# Minibinder design against an Enterococcus ArpU family regulator

A phenylalanine in a loop marked the binding site on the target, an ArpU family phage packaging/lysis transcriptional regulator from Enterococcus. The starting 71-residue minibinder paired its second strand with a target strand, while its first helix lay against that phenylalanine and a neighbouring target helix. All structures and binding outcomes here were computed, and none was measured experimentally.

Target: MNILENIDIKQTRKNARRLLKRYRNLERLVGPVKIDFSVMTVTKNLKFTIDSQNEEIIEAISTRDSVIDALTRLSRIHFQVLYYSYCFPNKITMYQIGEKLGYSDRTIERMKAVALVEFAEAYKSGELISRTK

Starting binder: MDSLKFDGPAKLKAENYVNGRLQKYKAEVKQKDLPLVQKIFNMYGGWKVRVEVNEDYYYELEDGELVLKKK

Here is the predicted structure of the unmutated complex.
């Protein structure tokens, strides 16, 4: 199957957003991730204080880590746009993201739209990609 | 893998290089967590895993198993 053919771009972005909106909850559940963008080093913390079933914890860790791993496959700027949009502990506005990265709101919006599709392509084996008929 | 009983939390550190970039894990773990640590790091290859128990002992991941070692 050609994973890039007949992609429903709008639905694929929706799938990516749905997953990314869970990220902060996952961090609170299984531990934070610290990213040093200067050298692209990722430190993933694990939290073992929750007395829950192993499979639920493993799935949560796997999902958090898979999100971060997919983000690391993007360009640095697209990674940063999605990270500040969905992963940064404090929710910040598109304007504030633009101030951090040196771009206008409009440019950040354009980058985010492109980055969401790229993220969906990079996430696992393309599980977030939707196809047209 | 109950080769050493310990009461306090141990320090987990793991490292791997993916496309030349360093990725790390950190955690505080109790003895009951060791089977889960082993399972997590067997899901992905290439991890160097160390669990520091005390001044004398640590675990290291070898061939999919946490192996107790003396410093």
């Amino acid at each position: 199957m050609n994973i890039l053919e007949n992609i429903d771009i709008k639905q694929t972005r929706k799938n990516a957003r749905r997953l990314l909106k869970r990220y902060r909850n996952l961090e609170r559940l299984v531990g934070p991730v610290k990213i040093d963008f200067s050298v692209m080093t990722v430190t993933k913390n694990l939290k073992f204080t929750i007395d829950s079933q192993n499979e639920e914890i493993i799935e949560a860790i796997s999902t958090r880590d898979s999100v971060i791993d997919a983000l690391t496959r993007l360009s640095r700027i697209h990674f940063q746009v999605l990270y500040y949009s969905y992963c940064f502990p404090n929710k910040i506005t598109m304007y504030q993201i633009g101030e951090k990265l040196g771009y206008s709101d409009r440019t950040i919006e354009r980058m985010k739209a492109v980055a969401l599709v790229e993220f969906a392509e990079a996430y696992k084996s393309g599980e977030l990609i939707s196809r047209t008929k | 893998m109950d080769s050493l009983k310990f009461d306090g939390p141990a320090k987990l550190k793991a490292e791997n290089y993916v496309n030349g970039r360093l990725q790390k894990y950190k955690a505080e773990v109790k003895q009951k967590d060791l089977p889960l640590v082993q399972k997590i790091f067997n899901m992905y290859g290439g991890w160097k895993v160390r669990v520091e128990v005390n001044e004398d002992y640590y675990y290291e991941l070898e061939d999919g198993e946490l192996v107790l070692k003396k410093k």

## Y25Q, A27K, D33L and K39L

Binder Y25 lay against target K44, L46 and D65, hydrogen-bonding to D65. Binder A27 touched target L46 and F48, binder D33 touched F48, and binder K39 formed a salt bridge with target E55 while resting on I58. With all four mutated, the predicted complex was far looser than the starting one. No reliable pose emerged, and no single mutation could be blamed.

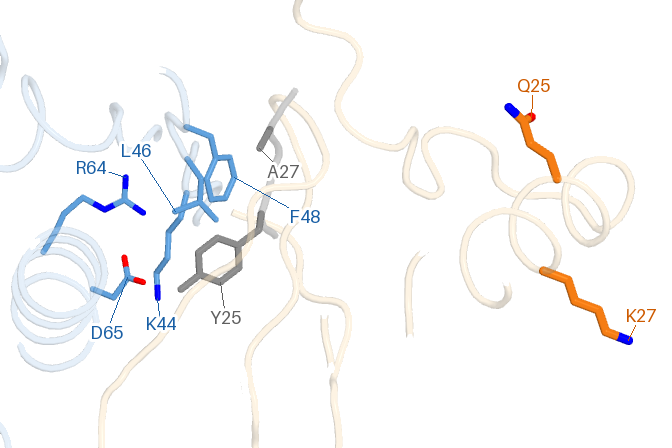
Y25Q and A27K overlaid on the earlier pose, with old side chains gray, new ones orange, and target K44, L46, F48 and D65 blue. Each close-up shows one of several predicted models, with close polar atoms joined by dashes; the text follows the consensus of the predictions, so the two can differ.

## Y25E

Glutamate replaced the tyrosine that hydrogen-bonded to target D65. This mutant was expected to bind far less avidly than the start. It could not be placed confidently, probably because it lost the ring's packing and the hydroxyl's bond while bringing negative charge near D65.

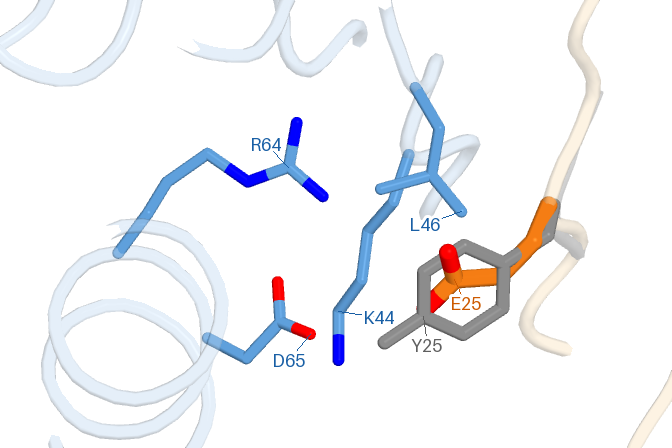
Y25E beside target K44, L46, R64 and D65.

## L12S, R21Q, K24R and K39E

Binder L12 grazed target L46, R21 touched target M40, K24 shared backbone hydrogen bonds with target V42 and K44, and K39 paired with target E55. With these mutations, modelled association deteriorated sharply from the start. The pose became uncertain; repulsion between binder E39 and target E55 was one possible contributor.

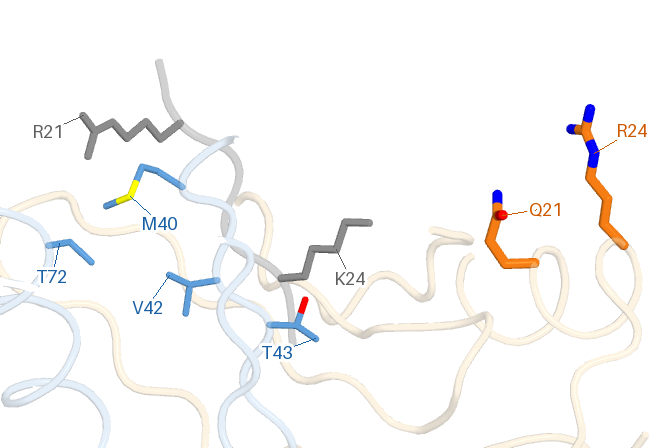
K24R and R21Q overlaid on the earlier pose, with target M40, V42, T43 and T72.

## K26V

Binder K26, in the pairing strand, touched target T43 and bonded through its backbone to target K44 and L46. With valine there, predicted binding improved greatly, making this the best design so far. V26 kept those contacts and added packing against target N45. A compact, nonpolar, strand-favoring side chain plausibly suited this spot.

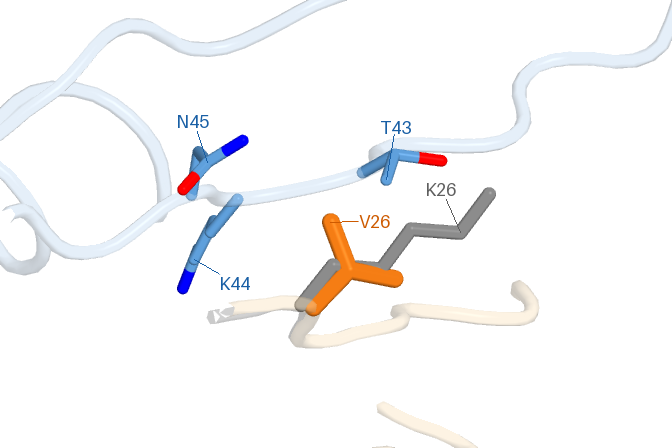
K26V beside target T43, K44 and N45.

## N19Y, R21Q, Y25A and K39W

Binder loop residue N19 skimmed target T72 and R73, and R21 now hydrogen-bonded to the T72 backbone. Binder Y25 and K39 still engaged target D65 and E55. Computed binding after these mutations fell far below that of the K26V design. No dependable pose remained, and losing the tyrosine may have been enough.

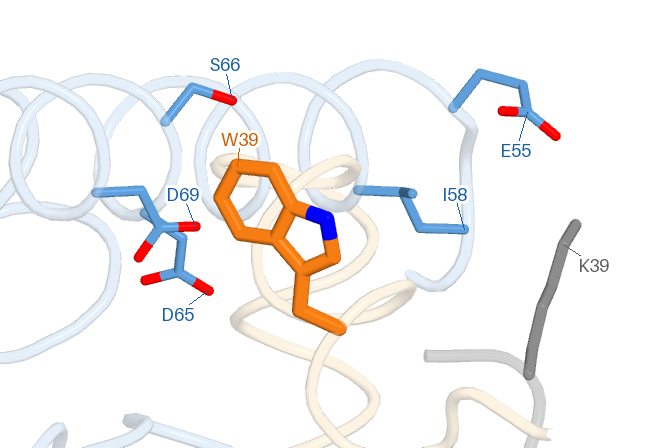
K39W overlaid on the earlier pose, with target E55, I58, D65 and D69.

## K39R

Arginine replaced the helix lysine that contacted target E55 and I58. The predicted complex was about as tight as with the best design so far, so lysine stayed. R39 kept the salt bridge but left I58, suggesting that this bit of packing was dispensable.

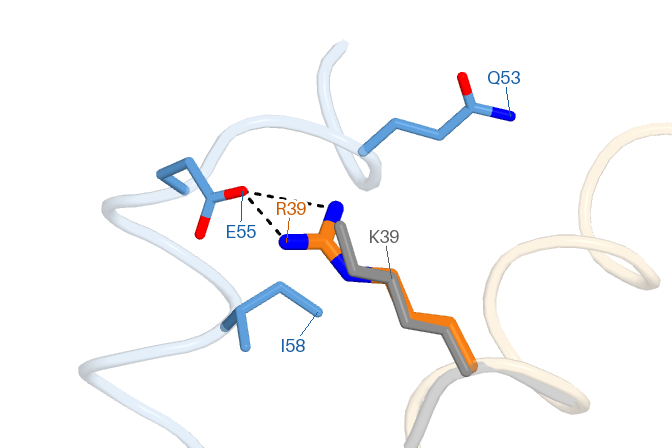
K39R beside target Q53, E55 and I58.

## K24M, V26S, D33I and K39F

Binder K24 and V26 both touched target T43, D33 met target F48, and K39 paired with target E55. The mutant was expected to bind far less avidly than the K26V design. Without a trustworthy pose, the loss of valine and of the salt bridge could only be suspected as causes.

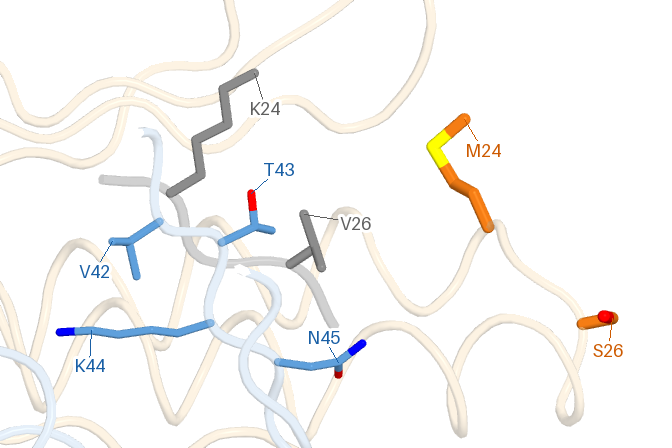
V26S and K24M overlaid on the earlier pose, with target V42, T43, K44 and N45.

## Q23E, K24Y, Y44K and E62V

Binder Q23 hydrogen-bonded to target K44, and K24 rested on target T43. In the binder's helix, Y44 hydrogen-bonded to target D65, while E62, in its fourth strand, made no lasting contact. With these mutations, modelled association improved, and this variant, retaining V26, became the best design so far.

Binder E23 formed a salt bridge with target K44 despite the like charge of target D69 nearby, and binder K44 formed another with target D65. Binder Y24 added packing on target T41, V62 remained uninvolved, and L22 lost its packing on T41 and backbone bond to target V42. Better charge pairing may have helped, but no mutation was isolated.

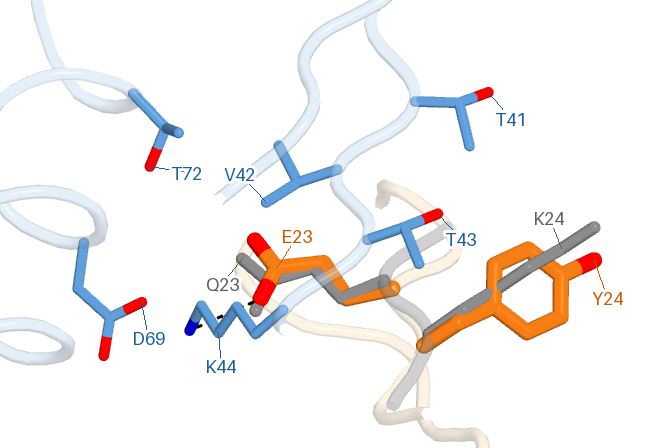
K24Y and Q23E beside target T41, V42, T43, K44 and D69.

## N19Y, E28F, V29W and K39Y

Binder N19 lightly touched target T72 and R73, E28 brushed target F48, V29 pressed against it, and K39 paired with target E55. Predicted binding was far worse than for the best design so far. No clear pose emerged; crowding near F48 and the missing lysine charge were both possible reasons.

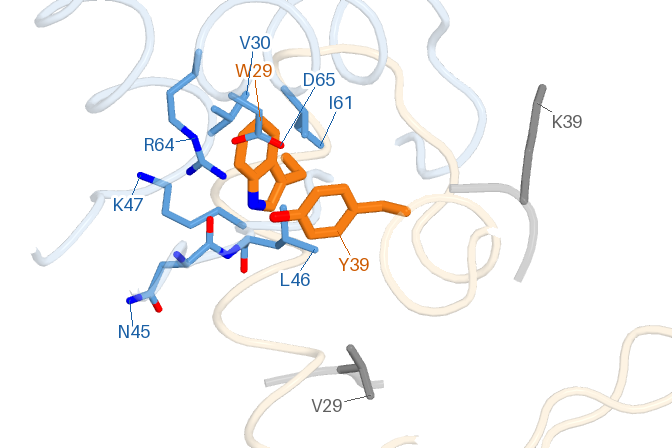
K39Y and V29W overlaid on the earlier pose, with target N45, L46, K47, I61 and D65.

## D33F

Binder D33 sat in the helix against target F48. Computed binding after its mutation to phenylalanine remained comparable, and aspartate was retained. F33 reached target T49 and I50 as well as F48, so broader contact brought no evident gain.

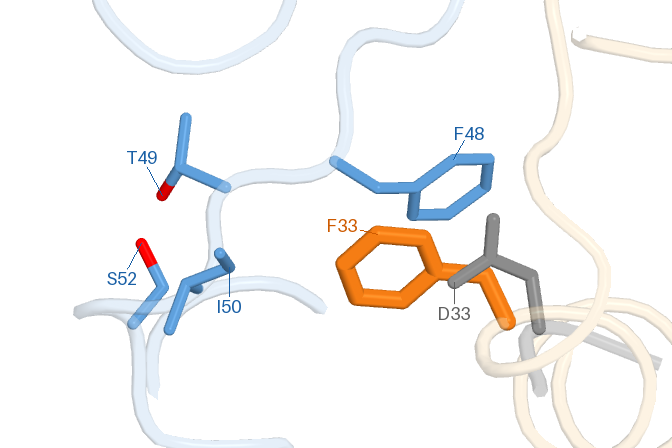
D33F beside target F48, T49, I50 and S52.

## E23R, Y24W, V26I and E28N

Along the binder strand, E23 paired with target K44, Y24 touched target T41 and T43, V26 touched target T43 and N45, and E28 grazed target F48. The mutated complex was predicted to be far looser than with the best design so far.

Binder R23 bridged to target D69 but approached the positive target K44. The pose shifted, I26 lacked valine's backbone bonds, and binder V29, D33 and L36 all left F48, although N28 now touched it. This disruption likely outweighed the new contacts.

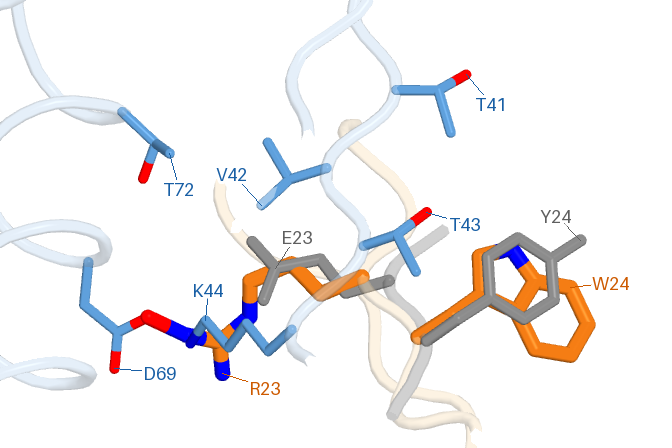
Y24W and E23R beside target T41, V42, T43, K44 and D69.

## Y24W

Binder Y24 lay across target T41 and T43. The tryptophan mutant was expected to bind much as the best design so far did, and was not kept. W24 preserved the backbone bonds and T41 contact while losing T43, so this mutation alone probably did not explain the preceding decline.

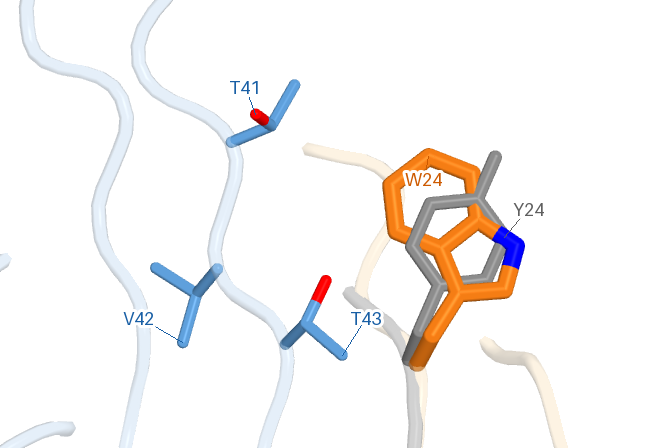
Y24W beside target T41, V42 and T43.

## E23Y

Binder E23 touched target V42 and paired with target K44. With tyrosine there, modelled association deteriorated. Y23 still touched V42 and hydrogen-bonded to target T72, which apparently did not make up for the salt bridge.

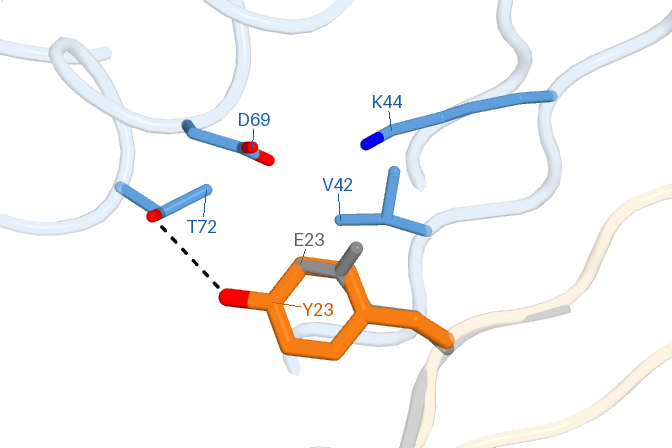
E23Y beside target V42, K44, D69 and T72.

## N19Y, Y24I, Y25T and M43V

Binder N19 skimmed target T72 and R73, Y24 and Y25 lined the target strand, and M43 rested on target I58. Predicted binding worsened relative to the best design so far. Binder Y19 gained packing on target D69 and R73, but I24 lost target T41 and the V42 backbone bond, T25 kept only target L46, and V43 lost steady contact. Together, the smaller side chains probably covered too little of the target.

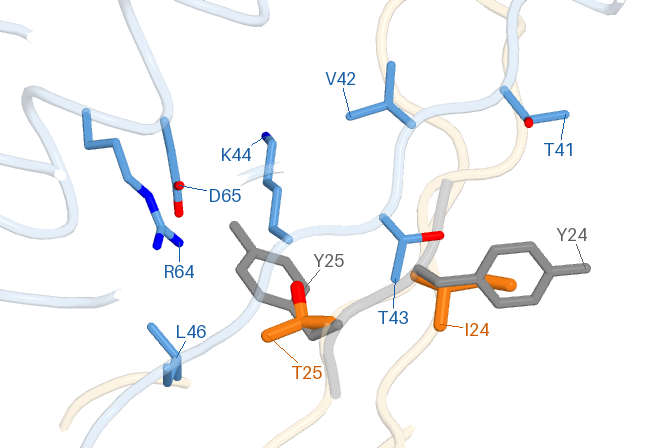
Y24I and Y25T beside target T41, T43, K44, L46 and D65.

## R21D, L22I, Y25P and L36F

Binder R21 contacted target M40 and T72, L22 grazed target T41 and V42, Y25 bonded to target D65, and L36 nestled against target F48, S52 and I58. Computed binding after these mutations deteriorated severely, leaving no reliable pose. Proline, which fits strands poorly and here displaced the tyrosine, was one likely contributor.

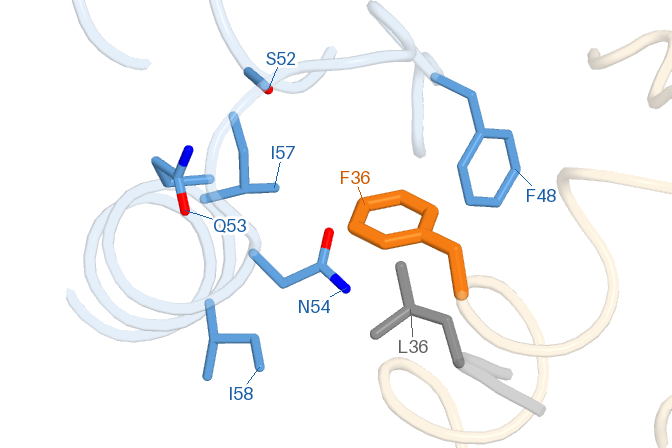
L36F overlaid on the earlier pose, with target F48, S52 and I58.

## Y24R, Y25F, V26T and V29I

Binder Y24 and V26 flanked target T43, Y25 hydrogen-bonded to target D65, and V29 touched target F48. The predicted complex was far looser than with the best design so far.

Most contacts survived, and binder L22 even regained its backbone bond to target V42. However, F25 lacked the bond to D65, R24 missed target T41, and T26 exchanged packing on target N45 for a backbone hydrogen bond. The missing hydroxyl may have mattered, but the contacts did not fully explain so large a drop.

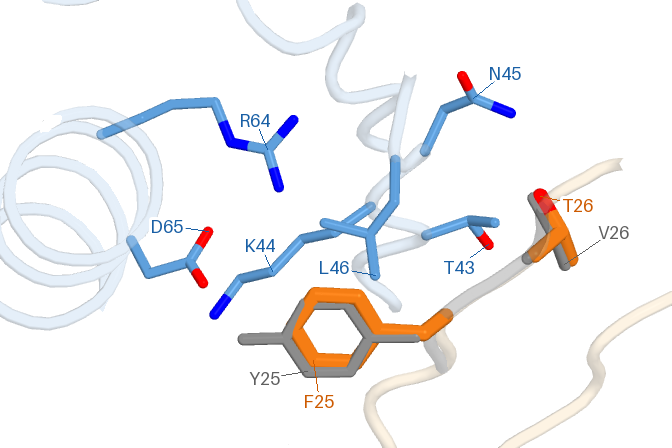
V26T and Y25F beside target T43, K44, N45, L46 and D65.

## V29K

Binder V29 lay against target F48. The lysine mutant was expected to bind less avidly than the best design so far. K29 still touched F48 and hydrogen-bonded to the backbone of target L46 and F48, but binder V26 lost target N45. The cost of placing a charge in these nonpolar surroundings may have outweighed the new bonds.

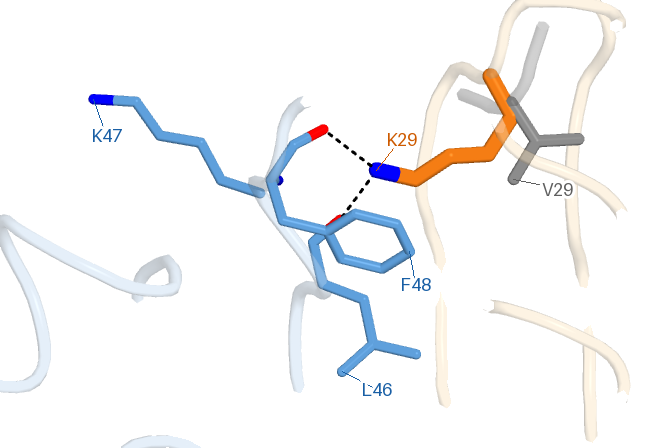
V29K beside target L46, K47 and F48.

## The final design and what the predictions favored

The best design overall carried Q23E, K24Y, K26V, Y44K and E62V. It had a confidently modelled interface and was predicted to bind far better than the start.

Final binder: MDSLKFDGPAKLKAENYVNGRLEYYVAEVKQKDLPLVQKIFNMKGGWKVRVEVNEDYYYELVDGELVLKKK

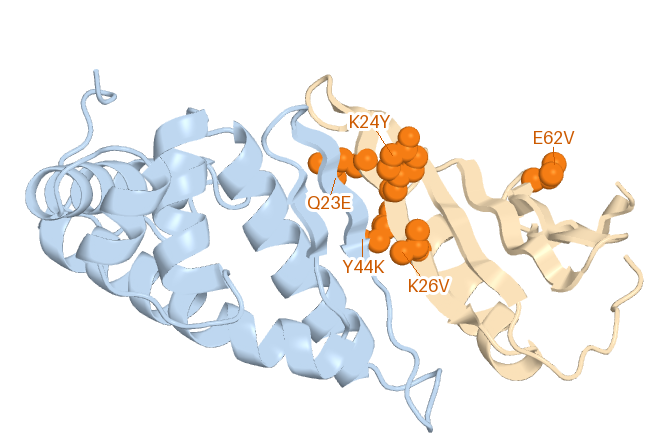
The final complex, with the target pale blue, the binder pale orange and side chains differing from the start as orange spheres.

The predictions favored a binder strand paired with the backbone of target V42, K44 and L46. On that strand they preferred valine at 26, the only individually demonstrated gain, and tyrosine at 25, reaching target D65. Every variant lacking that tyrosine fared worse, although only Y25E was tested alone. Glutamate suited position 23, opposite target K44, and position 24 accepted tyrosine or tryptophan.

Around target F48 and I58, the favored design kept nonpolar binder V29, L36, V37 and M43, while a phenylalanine at 33 added no clear benefit. Its helix offered positive charges to target acids: lysine at 39 for E55, with arginine serving equally, and lysine at 44 for D65, though the latter arrived only in combination. The predictions argued against an acid at binder position 25, a lysine at 29, or trading the salt bridge at 23 for a tyrosine.